Q: Which surface of ribosomal protein uL24 from Thermosipho melanesiensis does this antibody Fv cover?

The target: MARKIKKGDTVKVLSGKDKGKTGEVVTVIPKEDKVVVRGVNIVKRHQRPNAQMRQGGIIEKEAPIYVCKVALVCPSCGQATRVGFRFLDDGRKVRYCKKCGEVIDK

The starting Fv: VH: QVQLVQSGAEVKKPGASVKVSCKASGYTFEDYLINWVRQAPGQGLEWMGWIAPNDGDSDYAQKVQGRVTMTADTSTSTAYMDLRSLRSDDTAVYYCARRSDSSYRYELDVWGQGTTVTVSS VL: DIVMTQTPLSLSVTPGQPASISCKSSQSLLNLRGKTLLYWYLQKPGQPPQLLIYEASNRASGVPDRFSGSGSGTDFTLKISRVEAEDVGIYYCMQSRQYPITFGQGTKVEIK

This is the structural model for those sequences.
């Protein structure tokens, strides 16, 4: 099944605490239908003491979010959009923007 | 030679349906969108929507949303535009036109000859 | 929707004289990849439209060099340096920057 959201895409968060934020997809987790987006869904984790941080502390890290909570930001028109698929003359299957019609995968 | 050849003129009554065909030749039909554009008598061009022959995806102009269905038959290299619930203001010449995405130019580069649809009582 | 506005709607031109047609869009036709998605078509009497200019300024194959397009953003111009009898018809600008695809109202060019 062709993926609509890929690593390196810019996406916009459609719902939840981060609604309206945009960010780059750094990881896709197909088995869970989730993605990790830079700067989105930040959670706090307690860092245990170690040789470099004798007291430890709280660090922040992106947690995965469901793919259905994001939309692709089209690199051509800049809008948050649904994507479709089509073939080019050279036989490649590419994503296209449903709001402007332009090919996403160049 | 790349060609789009459309079905012949039609006369319909209000409330009827019309199905216009657009047969493609001279290229790989699946690789190009087919757009439909109409032109009422003495008026300009109005985009109606497109069909992607490779997977059947489509998008329609809001004015005709709900009344139009665009399809493609890859075995015959033919696109169809079915417009239902016809009104007198649907009287127009209907064009099919090919759109190429491969050069990232997105123009309508090849047009059919047009199909005149007249809606009158 | 992007509204496309052409001026004038009608031109009557002495053969051999220049003609100029303006097209204004309600929003920029420049995409984020640096392309301007503005096109010019000529519809000769009794014919379907035919492409003249793509991406605002590029002549389509077989289009005489007396046709030129210019402009950027929202303001575009088609010029015919010397109008000939075969140039009679209705000229349309079109945008494909976003759906729905929209056309200008058309400019009818006649020889007087």
């Amino acid at each position: 099944m062709a993926r609509k959201i890929k690593k390196g895409d810019t996406v916009k968060v459609l719902s939840g605490k981060d609604k309206g934020k945009t960010g780059e997809v750094v990881t896709v987790i197909p088995k869970e239908d989730k993605v990790v987006v830079r700067g989105v869904n930040i959670v706090k984790r307690h860092q245990r003491p170690n040789a470099q941080m004798r007291q430890g502390g709280i660090i922040e890290k992106e947690a995965p979010i469901y793919v259905c909570k994001v939309a692709l930001v089209c690199p051509s028109c800049g809008q948050a959009t649904r994507v479709g698929f089509r073939f080019l003359d050279d036989g490649r299957k590419v994503r296209y923007c449903k709001k402007c019609g332009e090919v996403i995968d160049k | 030679q790349v060609q789009l050849v459309q079905s012949g003129a039609e006369v319909k009554k209000p409330g009827a349906s019309v199905k216009v065909s657009c047969k493609a030749s001279g290229y790989t039909f699946e690789d190009y969108l087919i757009n439909w554009v109409r032109q009422a008598p003495g008026q300009g061009l109005e985009w109606m929507g497109w069909i992607a022959p490779n997977d059947g995806d489509s998008d329609y102009a809001q004015k005709v949303q709900g009344r139009v269905t665009m399809t493609a038959d890859t075995s015959t290299s033919t696109a169809y535009m079915d417009l239902r619930s016809l009104r007198s203001d649907d009287t127009a010449v209907y064009y099919c036109a090919r759109r190429s995405d491969s050069s990232y130019r997105y123009e309508l580069d090849v047009w059919g000859q047009g199909t005149t649809v007249t809606v009158s009582s | 929707d992007i509204v496309m506005t052409q001026t004038p709607l009608s031109l009557s031109v002495t053969p051999g004289q220049p003609a100029s047609i303006s097209c204004k869009s309600s929003q920029s036709l420049l995409n984020l990849r640096g392309k301007t998605l503005l096109y010019w078509y000529l519809q000769k009497p009794g014919q379907p439209p035919q492409l003249l200019i793509y991406e605002a300024s590029n002549r389509a194959s077989g289009v005489p060099d007396r046709f030129s397009g210019s402009g950027s953003g929202t303001d575009f111009t088609l010029k015919i340096s010397r109008v000939e009898a075969e140039d009679v018809g209705i000229y349309y600008c079109m945008q494909s920057r976003q759906y729905p695809i929209t056309f200008g109202q058309g400019t009818k060019v006649e020889i007087k």

A: It covers the strands and loops from about Cys74 to Lys106, a mix of aromatic and charged residues. Numbering is sequential along each chain; antibody residues are marked VH or VL, and the rest are the target's. All structures and outcomes here are computed, with no experiment behind them. Each candidate is built on and compared with the template, the best design so far.

Q: What happens with VH Ser58→Thr and VL Arg97→Leu?

A: The serine has no consistent partner, while the arginine rests against Cys77. The pair is predicted to be severely damaging. No reliable complex emerges, so contacts cannot explain why.

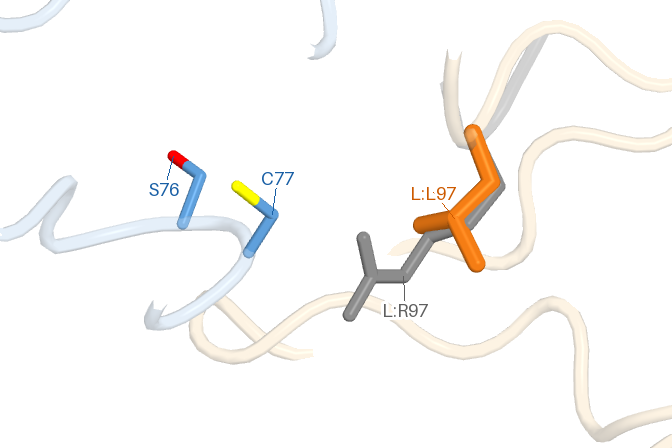
VL Arg97→Leu near Ser76 and Cys77, with the old side chain gray, the new one orange and target residues blue. The close-ups each come from a single predicted structure, whose polar contacts are dashed; the text counts only contacts that most of the models share.

Q: And VH Asp31→Tyr?

A: The aspartate sits near Asp89, another negative charge. The calculation strongly favors this swap, and it enters the template. Tyrosine lies against Phe87, Leu88, Asp89 and Gly91, and its backbone hydrogen-bonds to Arg86. Replacing repulsion with broad contact probably explains the gain.

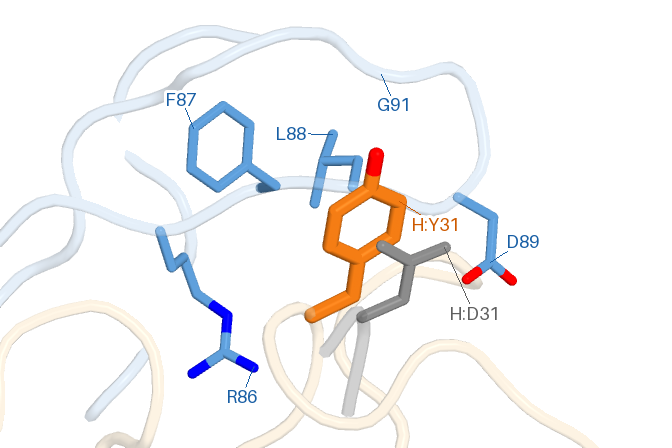
VH Asp31→Tyr beside Arg86, Phe87, Leu88 and Asp89.

Q: What about VH Tyr31→Lys with VH Ser102→Lys?

A: The tyrosine covers that patch, and the serine touches Leu88 and bonds to the Asp89 backbone. This candidate is much less likely to bind, by the model. VH Lys31 reaches only Phe87 and the Leu88 backbone, and VH Lys102 finds no lasting partner. Positive charge near Asp89 seems a poor substitute for close fit.

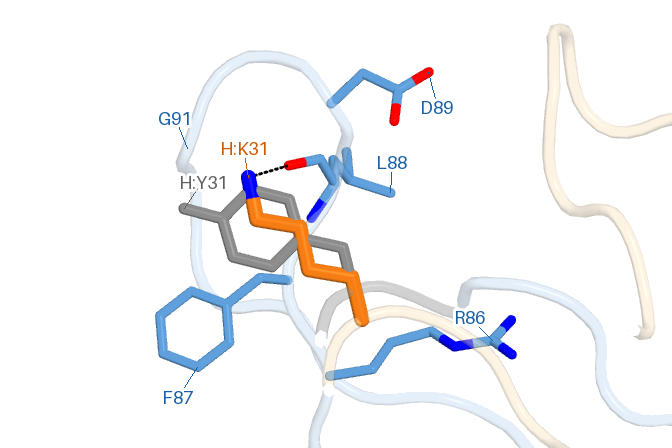
VH Tyr31→Lys beside Phe87, Leu88 and Asp89.

Q: How do VH Asp55→Trp, VH Tyr106→Asp and VL Tyr99→Ser fare?

A: VH Asp55 grazes Phe85. VH Tyr106 contacts Glu102 and Val103, bonding to the latter's backbone. VL Tyr99 lies along Lys98 through Gly101, with a backbone bond to Lys99. The swaps are predicted to impair binding greatly, leaving no dependable placement. Losing two well-seated rings is a plausible cause, though no swap is isolated.

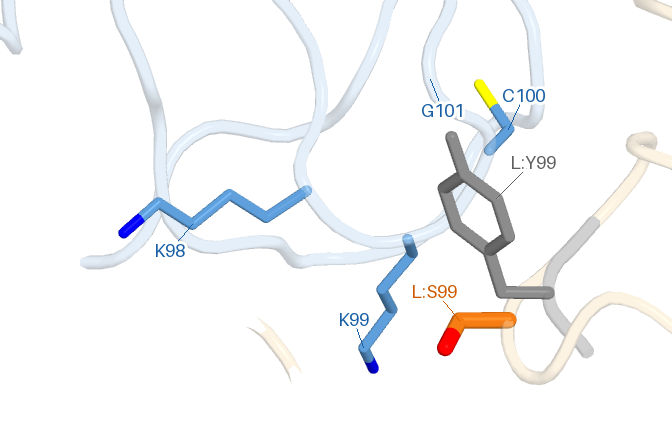
VL Tyr99→Ser with Lys98 through Gly101.

Q: What of VH Asn54→Tyr with VL Arg97→Leu?

A: The asparagine bonds to the Phe85 backbone and touches Phe87; the arginine meets Cys77. The calculation disfavors the pair. Tyrosine contacts both phenylalanines and bonds to Lys93, but leucine only brushes Cys100. VH Leu33, VH Trp50 and VH Arg99 also lose contacts, which may outweigh the additions.

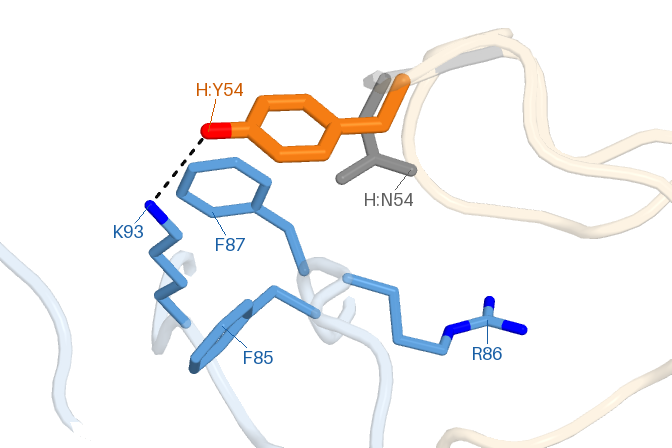
VH Asn54→Tyr among Phe85, Phe87 and Lys93.

Q: And VH Leu33→Trp alone?

A: The leucine leans on Arg86. Replacing it this way is predicted to be damaging. Tryptophan reaches Tyr96 and Gly101, but VH Trp50 loses Tyr96, and VL Tyr99 loses packing against Lys99 and Gly101. The larger ring appears to crowd its neighbors.

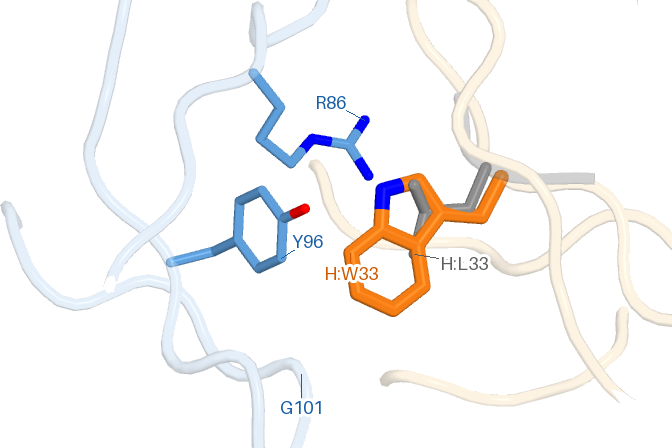
VH Leu33→Trp with Arg86, Tyr96 and Gly101.

Q: What comes of VH Ala52→Asn with VH Asn54→Tyr?

A: The alanine scarcely reaches Tyr96, while VH Asn54 meets Phe87 and the Phe85 backbone. The pair is predicted to improve binding, and both swaps carry forward. VH Tyr54 again engages Phe85, Phe87 and Lys93, while VH Asn52 hydrogen-bonds to Tyr96 and the Phe85 backbone. They may cooperate, with the new asparagine supplying the backbone bond that the tyrosine gives up.

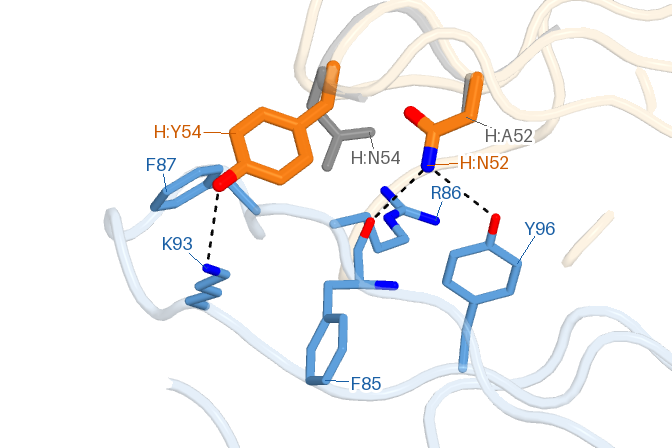
VH Ala52→Asn and VH Asn54→Tyr among Phe85, Phe87, Lys93 and Tyr96.

Q: How about VH Asn52→Thr and VL Asn31→Tyr?

A: VH Asn52 makes those two bonds, and VL Asn31 bonds to Glu102. This candidate is heavily disfavored by the calculation. Its position on the target is uncertain, so the loss of small polar anchors is only a possible reason.

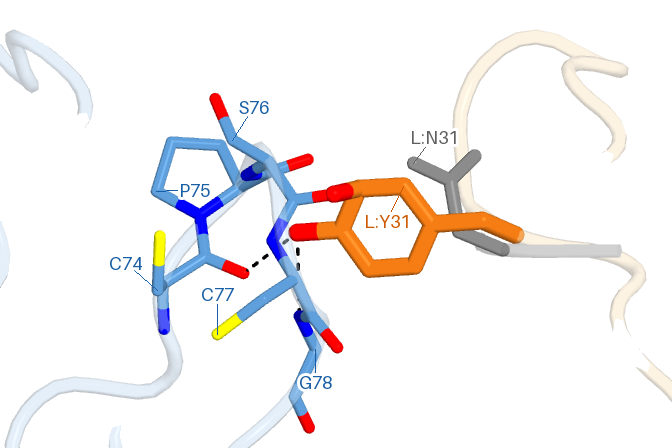
VL Asn31→Tyr near Cys74 through Gly78, with the old binder overlaid on the new pose.

Q: And VH Tyr32→Gln, VL Leu32→Asn and VL Tyr99→Phe?

A: VH Tyr32 bonds to Asp89, VL Leu32 touches Pro75 and Ser76, and VL Tyr99 spans Lys98 through Gly101. The set is predicted to be tolerated, with no clear change, so the template stays. Glutamine bonds to Asp89 and Arg86, asparagine keeps a backbone bond to Ser76, and phenylalanine preserves the contacts of VL Tyr99, suggesting that its hydroxyl is dispensable.

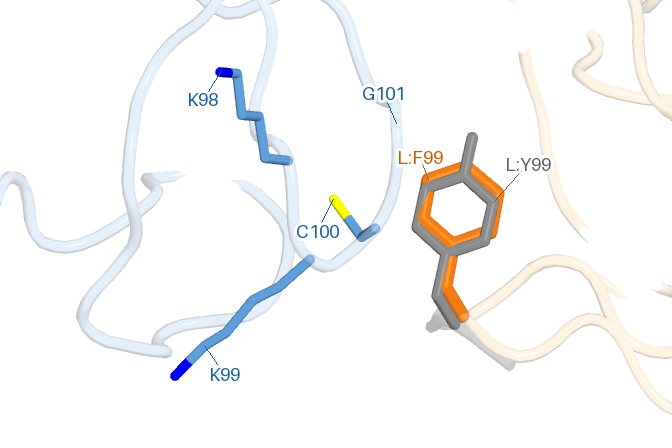
VL Tyr99→Phe along Lys98 through Gly101.

Q: What if VH Tyr32→Gln comes with VH Asn52→Asp and VH Ser102→Ile?

A: The tyrosine bonds to Asp89, the asparagine to Phe85 and Tyr96, and the serine now only skims Asp89. Binding is less likely, by the model. Isoleucine contacts Asp89, but glutamine hardly reaches the target. Aspartate keeps Tyr96 and loses the Phe85 backbone bond, probably because it lacks asparagine's hydrogen-bond donor.

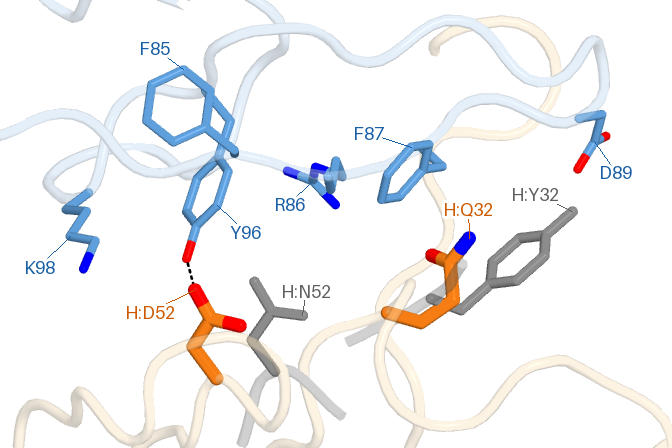
VH Asn52→Asp and VH Tyr32→Gln with Phe85, Asp89 and Tyr96.

Q: What do VL Leu32→Asn, VL Leu37→Ala and VL Gln98→Arg do?

A: VL Leu32 meets Pro75 and Ser76, VL Leu37 grazes Glu102, and VL Gln98 bonds to Gln79. Together the swaps are predicted to impair binding. Arginine retains Gln79, but asparagine misses Pro75 and alanine has no regular contact. VL Arg33 also releases Ser76, and VL Arg97 releases Cys77, suggesting a looser hold on that loop.

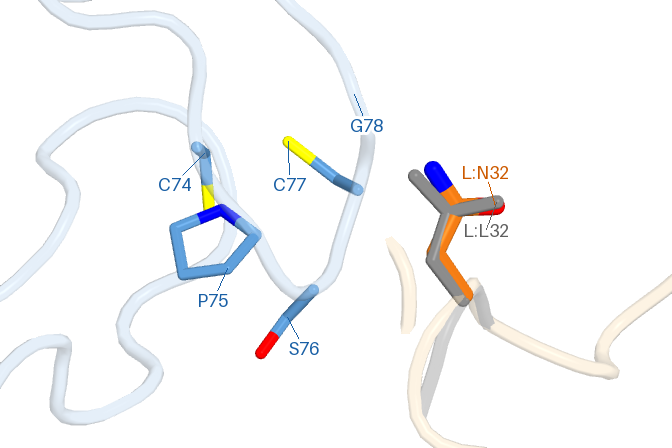
VL Leu32→Asn beside Pro75, Ser76 and Cys77.

Q: And VH Tyr104→Val with VL Tyr99→Val?

A: The first ring covers Val103 and Lys106, the second Lys98 through Gly101. This candidate is far less likely to bind, by the model, and has no trustworthy bound structure. Short, branched valines probably cannot span the same surfaces.

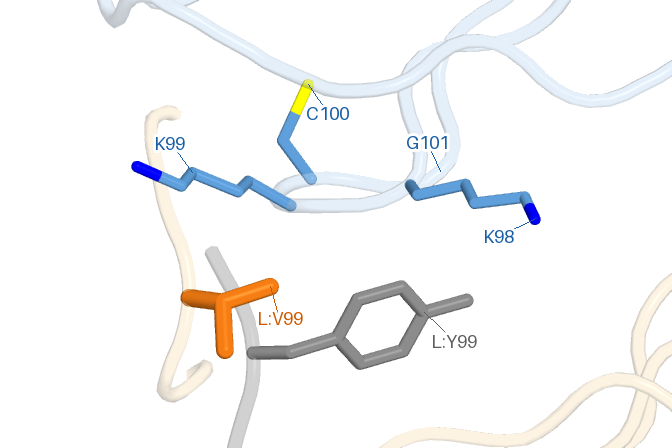
VL Tyr99→Val with Lys98 through Gly101.

Q: How do VL Leu37→Arg, VL Arg97→Leu and VL Gln98→Ile fare?

A: The old residues respectively brush Glu102, rest on Cys77 and bond to Gln79. The combination is predicted to be advantageous and becomes the template. VL Arg37 forms a salt bridge with Glu102, despite lying near positive Lys106. Isoleucine sits against Gln79, while leucine makes only glancing contact. The salt bridge is a plausible contributor, but no candidate isolates it.

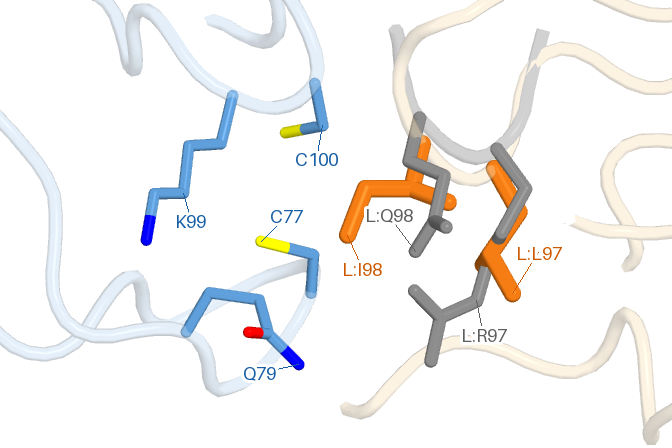
VL Gln98→Ile and VL Arg97→Leu near Cys77, Gln79 and Cys100.

Q: What about VH Tyr54→Gln?

A: The tyrosine lies against Phe85, Phe87 and Lys93. The calculation disfavors the swap. Glutamine touches Arg86 and Phe87 and bonds to the latter's backbone, but leaves Phe85 and Lys93, while VH Asn52 loses its Phe85 bond. A ring seems to suit this aromatic patch better.

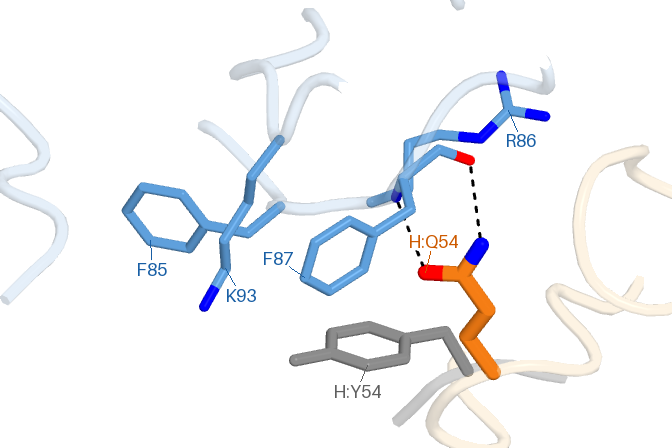
VH Tyr54→Gln among Phe85, Arg86, Phe87 and Lys93.

Q: And VL Arg33→Trp with VL Tyr99→Ile?

A: The arginine touches Pro75 and Lys106 and bonds to Ser76 and the Ile104 backbone; the tyrosine covers Lys98 through Gly101. These swaps are predicted to be damaging. Tryptophan keeps only Pro75 and Ser76, and isoleucine only Lys99. Reduced reach probably matters, despite new salt bridges from VH Asp59.

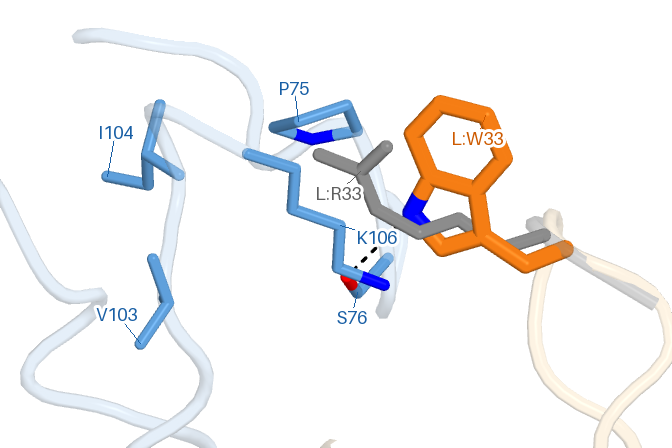
VL Arg33→Trp with Pro75, Ser76, Ile104 and Lys106.

Q: What happens with VH Tyr106→Leu and VL Arg37→Lys?

A: The tyrosine contacts Glu102 and Val103, and the arginine pairs with Glu102. The change is predicted to impair binding. Lysine keeps the salt bridge, while leucine touches Gly101 and Glu102 but loses Val103 and its backbone bond. That loss is the likelier cause, although VH Tyr31 and VH Tyr32 also shed contacts.

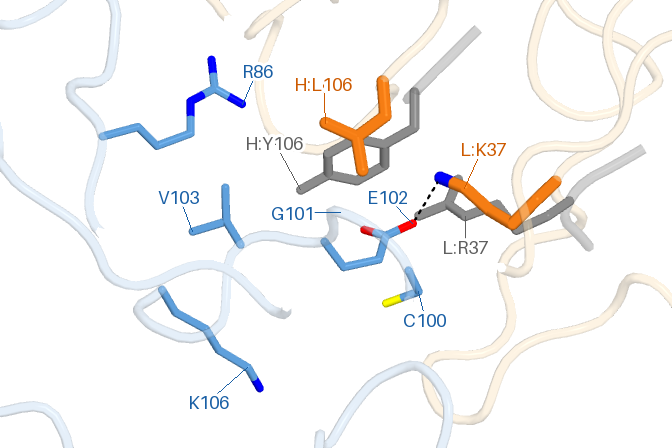
VH Tyr106→Leu and VL Arg37→Lys near Gly101, Glu102 and Val103.

Q: Which design ranks highest overall?

A: The template carrying VH Asp31→Tyr, VH Ala52→Asn, VH Asn54→Tyr, VL Leu37→Arg, VL Arg97→Leu and VL Gln98→Ile, which the calculation strongly favors over the start.

Its sequence: VH: QVQLVQSGAEVKKPGASVKVSCKASGYTFEYYLINWVRQAPGQGLEWMGWINPYDGDSDYAQKVQGRVTMTADTSTSTAYMDLRSLRSDDTAVYYCARRSDSSYRYELDVWGQGTTVTVSS VL: DIVMTQTPLSLSVTPGQPASISCKSSQSLLNLRGKTRLYWYLQKPGQPPQLLIYEASNRASGVPDRFSGSGSGTDFTLKISRVEAEDVGIYYCMQSLIYPITFGQGTKVEIK

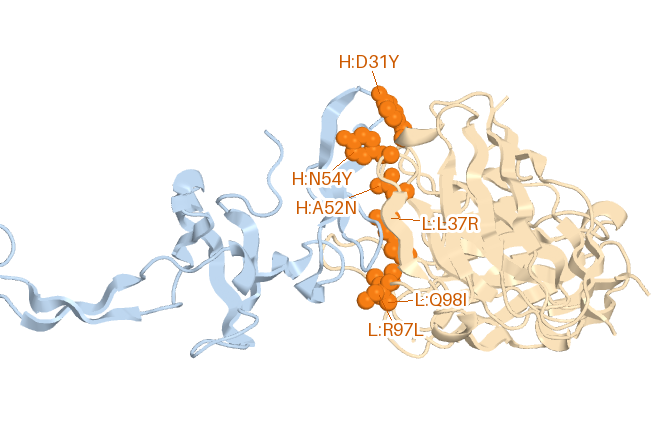
The whole complex, with the target pale blue, the binder pale orange and side chains that differ from the start as orange spheres.

Q: What does this target want from a binder?

A: The predictions favor aromatic rings across the surface: VH Tyr31 over Phe87 through Asp89, VH Tyr54 by Phe85 and Lys93, VH Tyr104 and VH Tyr106 around Val103, and tyrosine or phenylalanine at VL 99 along Lys98 through Gly101. They also favor well-placed polar groups: VH Asn52 accompanying VH Tyr54, VL Arg33 linking Ser76 and Ile104, and VL Asn31 and VL Arg37 facing Glu102. VH Asp57 and VH Asp101 supply acidic partners for Lys98 and Arg86.

The predictions argue against an acid at VH 31, tryptophan's bulk at VH 33, and replacing those rings with non-aromatic side chains. Because most swaps come in groups, the clearest single-position evidence is at VH 31, VH 33 and VH 54.